Designing a minibinder against a Neisseriaceae DUF306 protein

The target is a DUF306 domain-containing protein from Neisseriaceae.

Target sequence: MRKLLCGVLIAFGLAACGGQEQQAPAVPEPASEASSELATNCPIPMGIVADKWMQNLDASFKATRMPTTIKNRNAEKEACGVSVNMSMERGEIKFLMDEKMGLLSVASGFELSNNLSTNTDRMFSTIQSIVALHGTVKWGASPLGKRLLEVIADTVQASKTQGDVINSFDMDGFTYLVACDGTSVAILARKQTP

Starting binder: MKIKKFNLYNEKDKDKFLEYAKEEYGFDEEALEILNIAIYVIRAFGVGEKQKKQLIEQMSKFDSEPITSGDGKKYSVSELIDILFKYMKSKGLN

The two are predicted to dock like this:
């Protein structure tokens, strides 16, 4: 899980600098183009403050009776801001925030198990951590939650025969990536690029 | 190409079940959403009859309130999952 989560973030940590890691000779123009960039290739701000997202997440776990305890929390200074990694009972969350505590990207993931109860708990918790970006308390009623569930199921199934699988979709101004390497599932959310 | 073994692995078969559930029981959107979630859990993790009790337990954590059908009858999450599994069994018996 940590390897897949880091791998998705590296692909989209560098893609969080533009979301275009498959840029064989597409145009990025000379790097002097955008005067509003914080550091070159930093993600576009998501427009969500990290503290608000964490409040939404806590509220949703209470409402769904999915108690969650943060076991570990690490913060690291990075080129585009501060990266925070949180280990929890049912998975992990890693997010990048700027100096104003504005989210630049959010990733959450879980390890697959042979136990259905464990997998379902982990998947539901992971989906909820992402839909909380929009203040959703119960993910099952939201279009985003339903789409994430569908894409996770398809990605896990595909990984059984195809190895590492990444699928993506756009919704409501954000891009979501779902990855599975046969042992872990990860979701990345970032601001959709035009 | 895989040989199709489980009727709910594709969207057509899922839609047929959800339509059946709506027509046969008068389930509203809330009940159909619970069934839809259960179908994707089955798809993601390969849930069969042996894990049905575990699935019911996990889905009940998600939503424990009874669902009122179009005939006014109330259905628990357990009853919704039973209906799903009976449908799957009926389609596997040929």
């Amino acid at each position: 899980m940590r390897k897949l989560l880091c791998g998705v973030l590296i692909a989209f940590g560098l893609a969080a600098c533009g979301g275009q890691e498959q840029q064989a000779p597409a145009v990025p123009e000379p790097a002097s183009e955008a005067s509003s960039e914080l550091a070159t290739n930093c993600p576009i701000p998501m427009g969500i403050v990290a503290d608000k997202w964490m409040q939404n997440l806590d509220a949703s776990f209470k409402a769904t009776r999915m108690p969650t305890t943060i076991k570990n929390r690490n913060a690291e200074k990075e080129a585009c801001g501060v990266s925070v990694n949180m280990s929890m009972e049912r998975g992990e969350i890693k997010f990048l925030m700027d100096e104003k505590m504005g989210l630049l990207s959010v990733a959450s993931g879980f390890e697959l198990s042979n136990n259905l109860s464990t997998n379902t708990d982990r998947m539901f918790s992971t989906i909820q951590s992402i839909v909380a970006l929009h203040g959703t308390v119960k993910w099952g009623a939201s279009p985003l939650g339903k789409r994430l569930l569908e894409v996770i199921a398809d990605t896990v199934q595909a990984s059984k025969t195809q190895g590492d699988v990444i699928n993506s979709f756009d919704m409501d101004g954000f891009t979501y990536l779902v990855a599975c390497d046969g042992t872990s599932v990860a979701i990345l959310a970032r601001k959709q690029t035009p | 190409m895989k040989i199709k073994k489980f009727n709910l692995y594709n969207e057509k078969d899922k839609d047929k079940f959800l339509e059946y559930a709506k027509e046969e029981y008068g389930f509203d959107e809330e009940a159909l959403e619970i069934l839809n979630i259960a179908i994707y859990v089955i798809r993601a993790f390969g849930v069969g009859e042996k894990q049905k009790k575990q699935l019911i337990e996990q889905m009940s954590k998600f939503d424990s309130e009874p669902i009122t059908s179009g005939d006014g009858k109330k259905y628990s999450v357990s009853e919704l999952i039973d209906i799903l599994f009976k449908y799957m069994k009926s389609k596997g018996l040929n």

All structures here are predicted, and every binding outcome is computed from their interfaces rather than measured.

In the candidate with F45V and Q58I, the binder's predicted hold on the target is far weaker than at the start. F45, on binder helix 2, originally sits against target L112, L116, N119 and M123, while Q58, on helix 3, meets target S117 and T120. The candidate cannot be placed reliably, so its contacts are unknown. Valine may be too small to replace the ring, but neither change is tested alone.

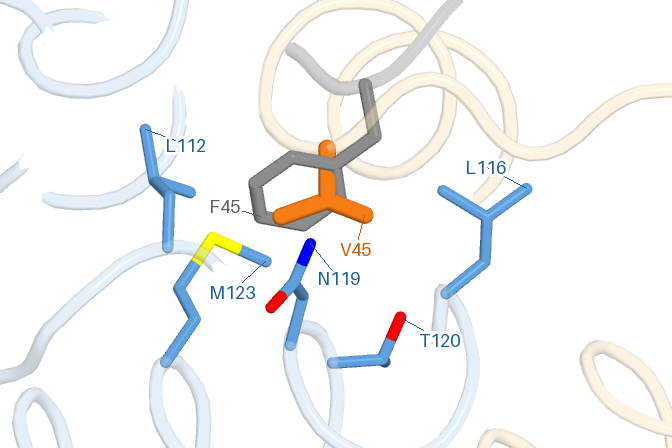
F45V beside target L112, L116, N119 and M123, with the old side chain gray, the new one orange and the target's residues blue. These views use one predicted model apiece and draw its polar contacts as dashes; some don't hold up in repeat predictions, and the text doesn't count them.

It is through Q54E and Q58V that the starting binder is next modified, and its predicted affinity rises. Both helix 3 positions keep their partners: target L116 for E54, and target S117 and T120 for V58. Compact valine may suit these small side chains, though the contacts do not show which change helps. This becomes the best design so far.

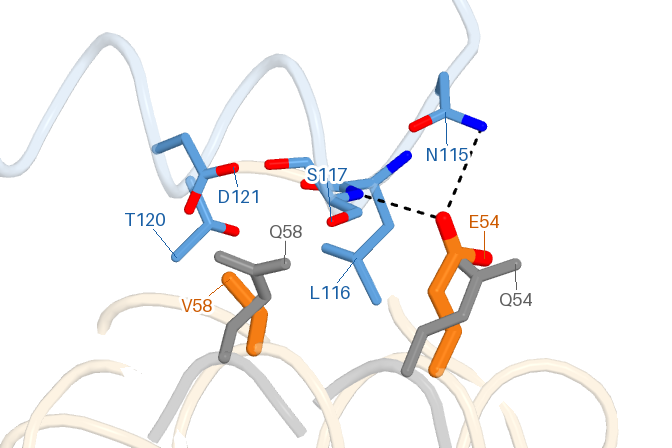
Q58V and Q54E beside target L116, S117 and T120.

The modelled interface after Y9K and I37V is plausibly as stable as before. Binder loop position 9 loses most of its contact with target Q157, while V37 on helix 2 still reaches target F124, W139 and L149. That hydrophobic patch seems to accept a slightly smaller side chain. Neither change is kept.

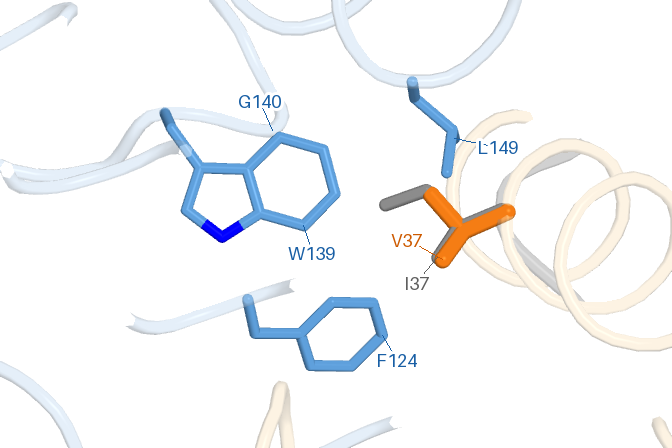
I37V beside target F124, W139 and L149.

Should Y40K and V41A be made, recognition of the target is predicted to deteriorate sharply. On binder helix 2, Y40 lies along target L149, E150 and A153, whereas K40 forms salt bridges with E150 and D154. Binder V41 rests on target T120 and F124, but A41 only grazes A153. The binder shifts, and its I37 leaves target F124 and W139. The new charge pairs apparently cannot make up for lost hydrophobic packing, and the candidate is dropped.

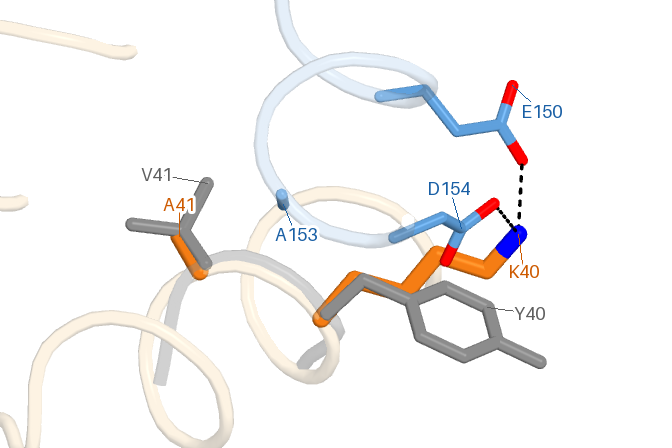
Y40K and V41A beside target E150, A153 and D154, with the old binder overlaid on the new pose.

In the V41S and F62I candidate, the computed hold is far weaker than in the best design so far. Serine only brushes target T120 and F124, where valine sat firmly, and I62 on binder helix 3 keeps target F124 but loses W139. Both changes take nonpolar surface away from the target's aromatic patch, so either could be responsible. Neither is retained.

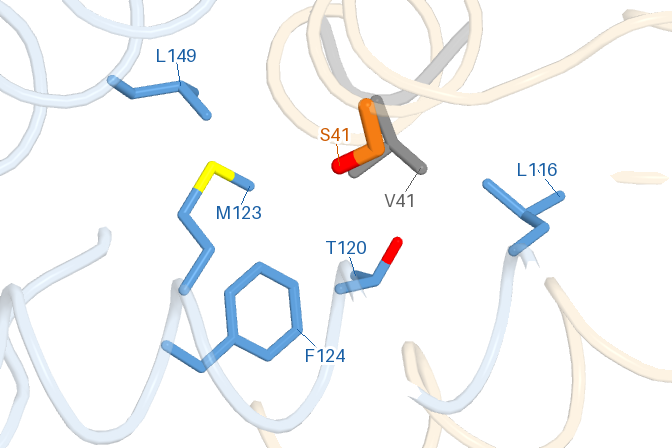
V41S beside target L116, T120, M123 and F124.

When the binder is modified through Y40T and A44L, its predicted affinity falls. Binder T40 keeps target L149 but gives up E150 and A153. Further along helix 2, L44 extends past alanine's partner, target A153, to M123 and V156, while binder R43 loses its contact with A153. Leucine may crowd this spot, or threonine may fit poorly in the helix. The pair is discarded.

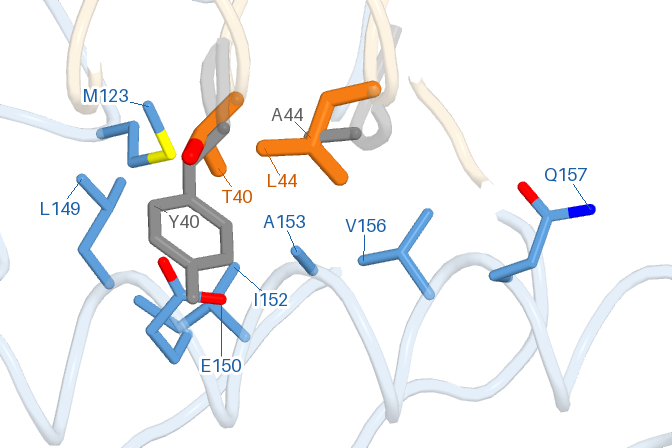
A44L and Y40T beside target M123, L149, A153 and V156.

After V58L and K61W, the modelled interface is plausibly much less stable. On binder helix 3, L58 keeps target S117 and T120, adding L116 and a backbone hydrogen bond to R65. Binder W61 trades lysine's salt bridge with target D121 for contact with R65, M66 and F124, and binder M59 loses that same F124. Excess bulk or the missing charge pair could explain the result, and the best design so far stands.

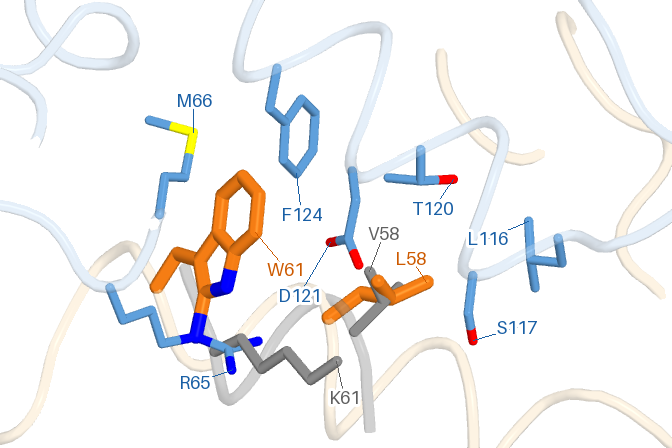
V58L and K61W beside target R65, M66, S117, T120, D121 and F124.

Should Y40N and F62Y be made, recognition is expected to improve. Binder N40 still meets target L149, E150 and A153, so a ring seems unnecessary there. Binder Y62 keeps target F124 and W139 and adds a hydrogen bond to the G140 backbone, a possible source of the gain. Elsewhere, binder K14 pairs with target E150, and binder E33 moves from target K146 to G140 and A141. Both changes carry forward.

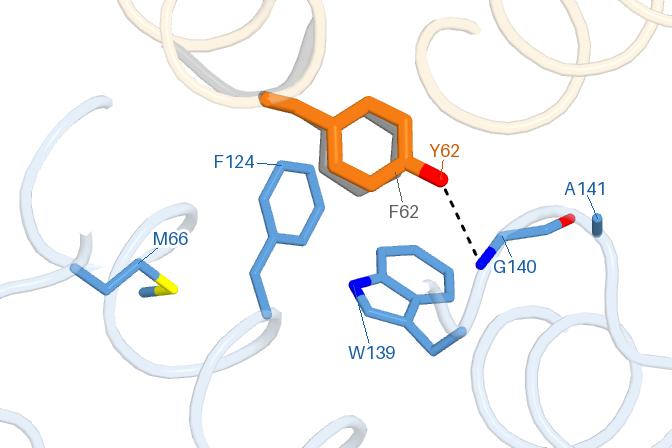
F62Y beside target F124, W139 and G140.

With E11L and K61A, the binder's predicted hold is essentially unchanged. L11 on binder helix 1 removes a negative charge near target E150, while binder A61 exchanges the salt bridge with target D121 for a backbone hydrogen bond to R65. The effects may cancel, or both may be small. The changes are left out.

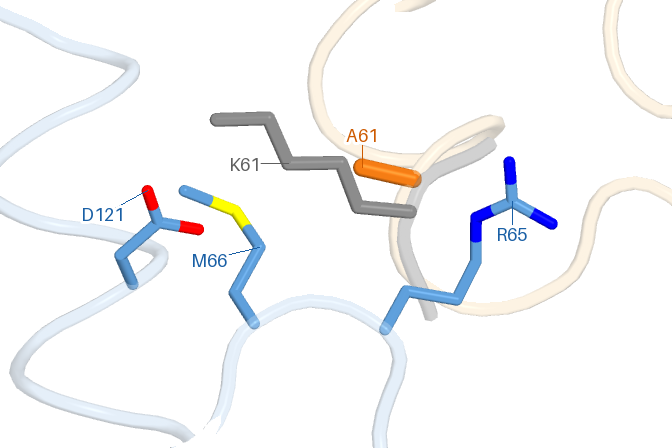
K61A beside target R65, M66 and D121.

It is through G46D and D63Y that the binder is modified next, and its computed affinity rises. Binder loop residue G46 has no steady partner, but D46 forms a hydrogen bond with target Q157 and a salt bridge with K160. Binder Y63 gives up aspartate's salt bridge with target K138 and only skims G140. Its neighbour Y62 moves from target W139 and G140 to M66 and R90. The new polar contacts at 46 are a likely contributor, though not isolated. Both changes join the best design so far.

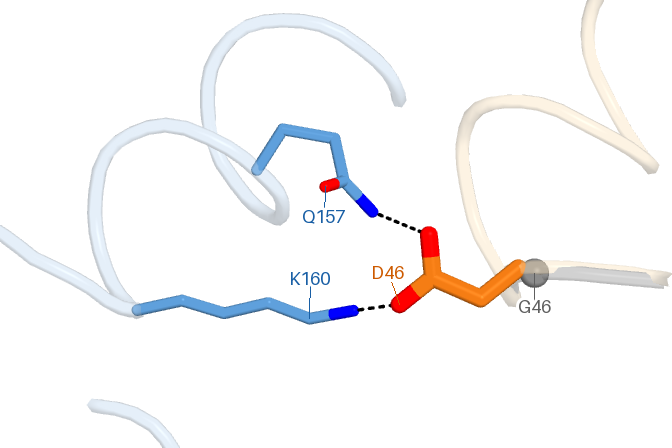
G46D beside target Q157 and K160.

The predicted interface after K12E and M88S is plausibly as stable as before. These positions, on binder helices 1 and 4, make no lasting contact with the target in either form, which probably explains the tie. Neither change is adopted.

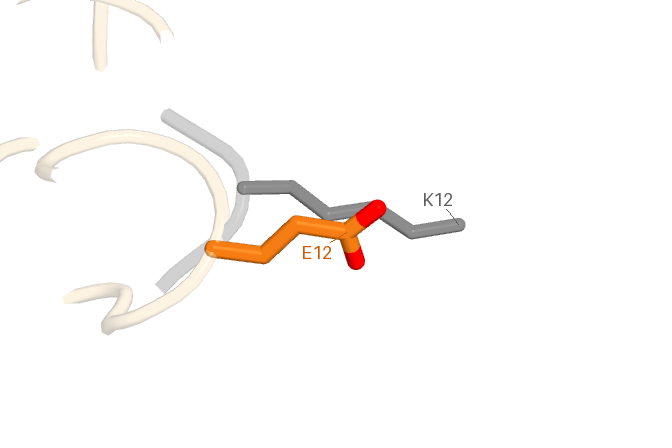
K12E, with no target residue near enough to be drawn.

Should Y20F and E33T be made, recognition is predicted to continue largely unaltered. Binder position 20 stays out of the interface. On helix 2, E33 touches target G140 and A141 and hydrogen-bonds to the A141 backbone, whereas T33 bonds to target K146 instead. One polar contact seems to substitute for another, and the best design so far stays.

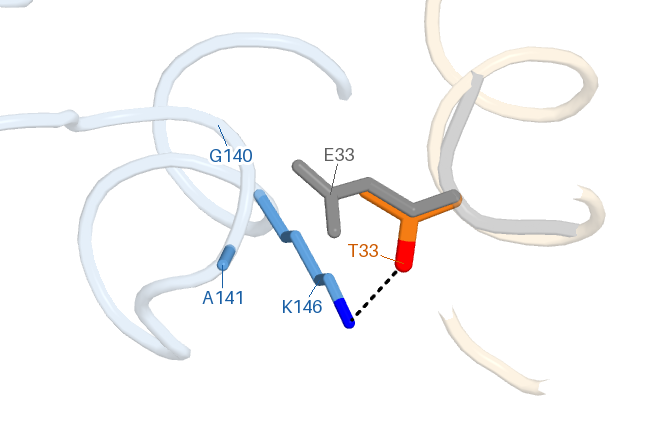
E33T beside target G140, A141 and K146.

In the Y9E and V41I candidate, the modelled hold is about the same. Binder E9 picks up contact with target Q157. Binder I41 keeps target F124 but loses T120, and binder M59 slips off F124. Beside the alanine and serine candidates, this suggests that position 41 needs a hydrophobic side chain of at least valine's size. The pair is not kept.

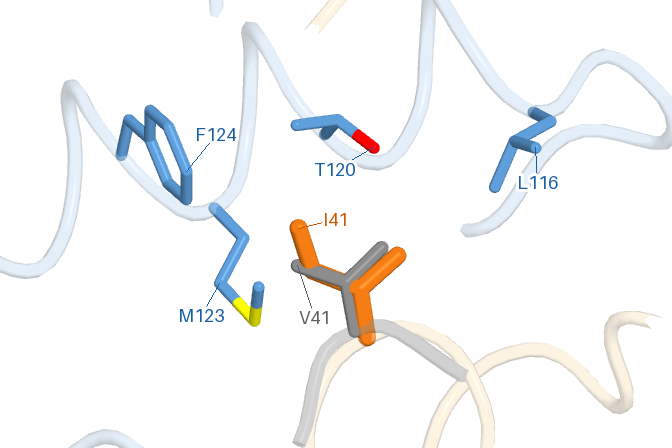
V41I beside target T120, M123 and F124.

Modified through D46L and Y62F, the binder falls in predicted affinity. Binder L46 touches target K160 but cannot form aspartate's salt bridge with it or the hydrogen bond to Q157. Binder F62 still lies against target M66 and F124 but, without a hydroxyl, loses the hydrogen bonds to R90 and D121. Binder E54 also loses a hydrogen bond to target S117. The polar losses probably account for the decline, and both changes are rejected.

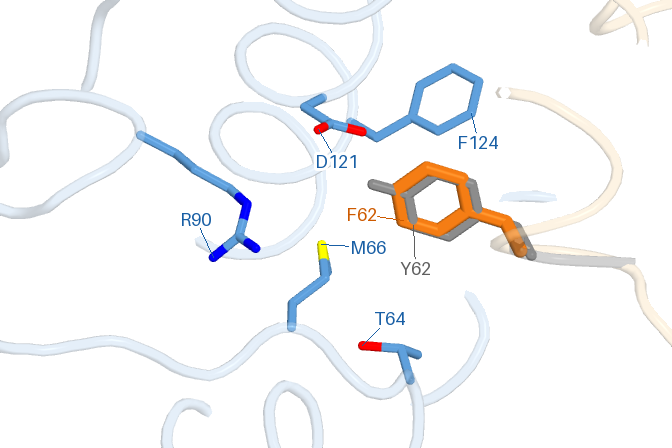
Y62F beside target M66, R90, D121 and F124.

The computed interface after E33W and R43V is plausibly as stable as before. Binder W33 loses the hydrogen bond to the backbone of target A141 but spreads onto S142 and K146. Binder V43 loses the salt bridge with target D154 while keeping contact with A153 and the backbone hydrogen bond to Q157. That salt bridge may be dispensable, or tryptophan may compensate. Neither change carries forward.

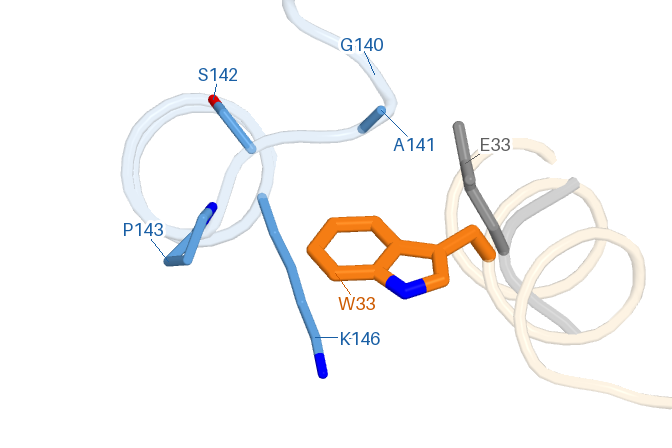
E33W beside target G140, A141, S142 and K146.

Should Y9H and D46S be made, recognition is expected to stay much the same. Binder H9 gains contact with target Q157, and binder S46 hydrogen-bonds to target Q157 and K160, the partners of aspartate. Hydrogen bonding may therefore matter more than charge at 46. The best design so far is retained.

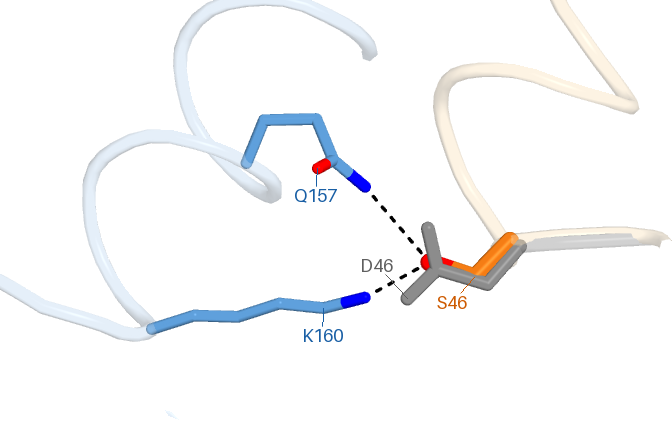
D46S beside target Q157 and K160.

In the N36Q and F45Y candidate, the predicted hold is roughly unchanged. Binder position 36 loses only a faint touch on target L149 and E150. Binder Y45 keeps phenylalanine's contacts with target L112, L116, N119 and M123 and adds a hydrogen bond to the N119 backbone, with no evident benefit. The ring appears to be what counts, and neither change is kept.

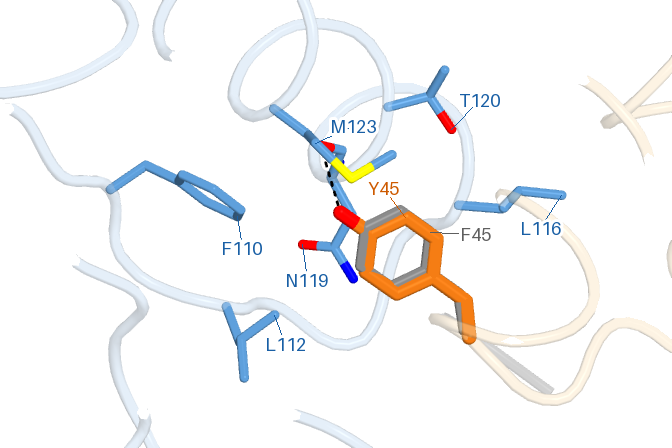
F45Y beside target L112, L116, N119 and M123.

The best design overall carries Y40N, G46D, Q54E, Q58V, F62Y and D63Y. Its interface is confidently modelled, and it is predicted to bind far better than the start.

Final binder: MKIKKFNLYNEKDKDKFLEYAKEEYGFDEEALEILNIAINVIRAFDVGEKQKKELIEVMSKYYSEPITSGDGKKYSVSELIDILFKYMKSKGLN

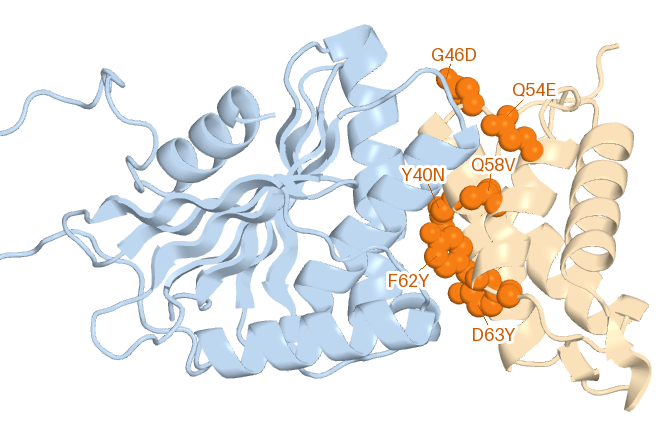
The whole final complex, with the target pale blue, the binder pale orange and side chains that differ from the start as orange spheres.

The predictions favor a hydrophobic core on binder helix 2, although every change is tried in a pair, so preferences at single positions are inferences. That core has an aromatic ring at 45 against target L112, L116 and M123, valine or isoleucine at 37 and 41 around target F124, and a small alanine at 44 against target A153. On helix 3, they favor glutamate at 54 with compact valine at 58, beside target L116, S117 and T120.

Around the core, the predictions favor polar side chains: asparagine at binder position 40, aspartate or serine at 46 for target Q157 and K160, and tyrosine at 62, whose ring meets target M66 and F124 while its hydroxyl reaches R90 and D121. Binder positions 9, 33 and 43 appear tolerant. The predictions argue against shrinking 41 or 45, adding bulk at 44 or at 58 and 61 together, and removing the hydrogen-bonding groups from 46 and 62 together.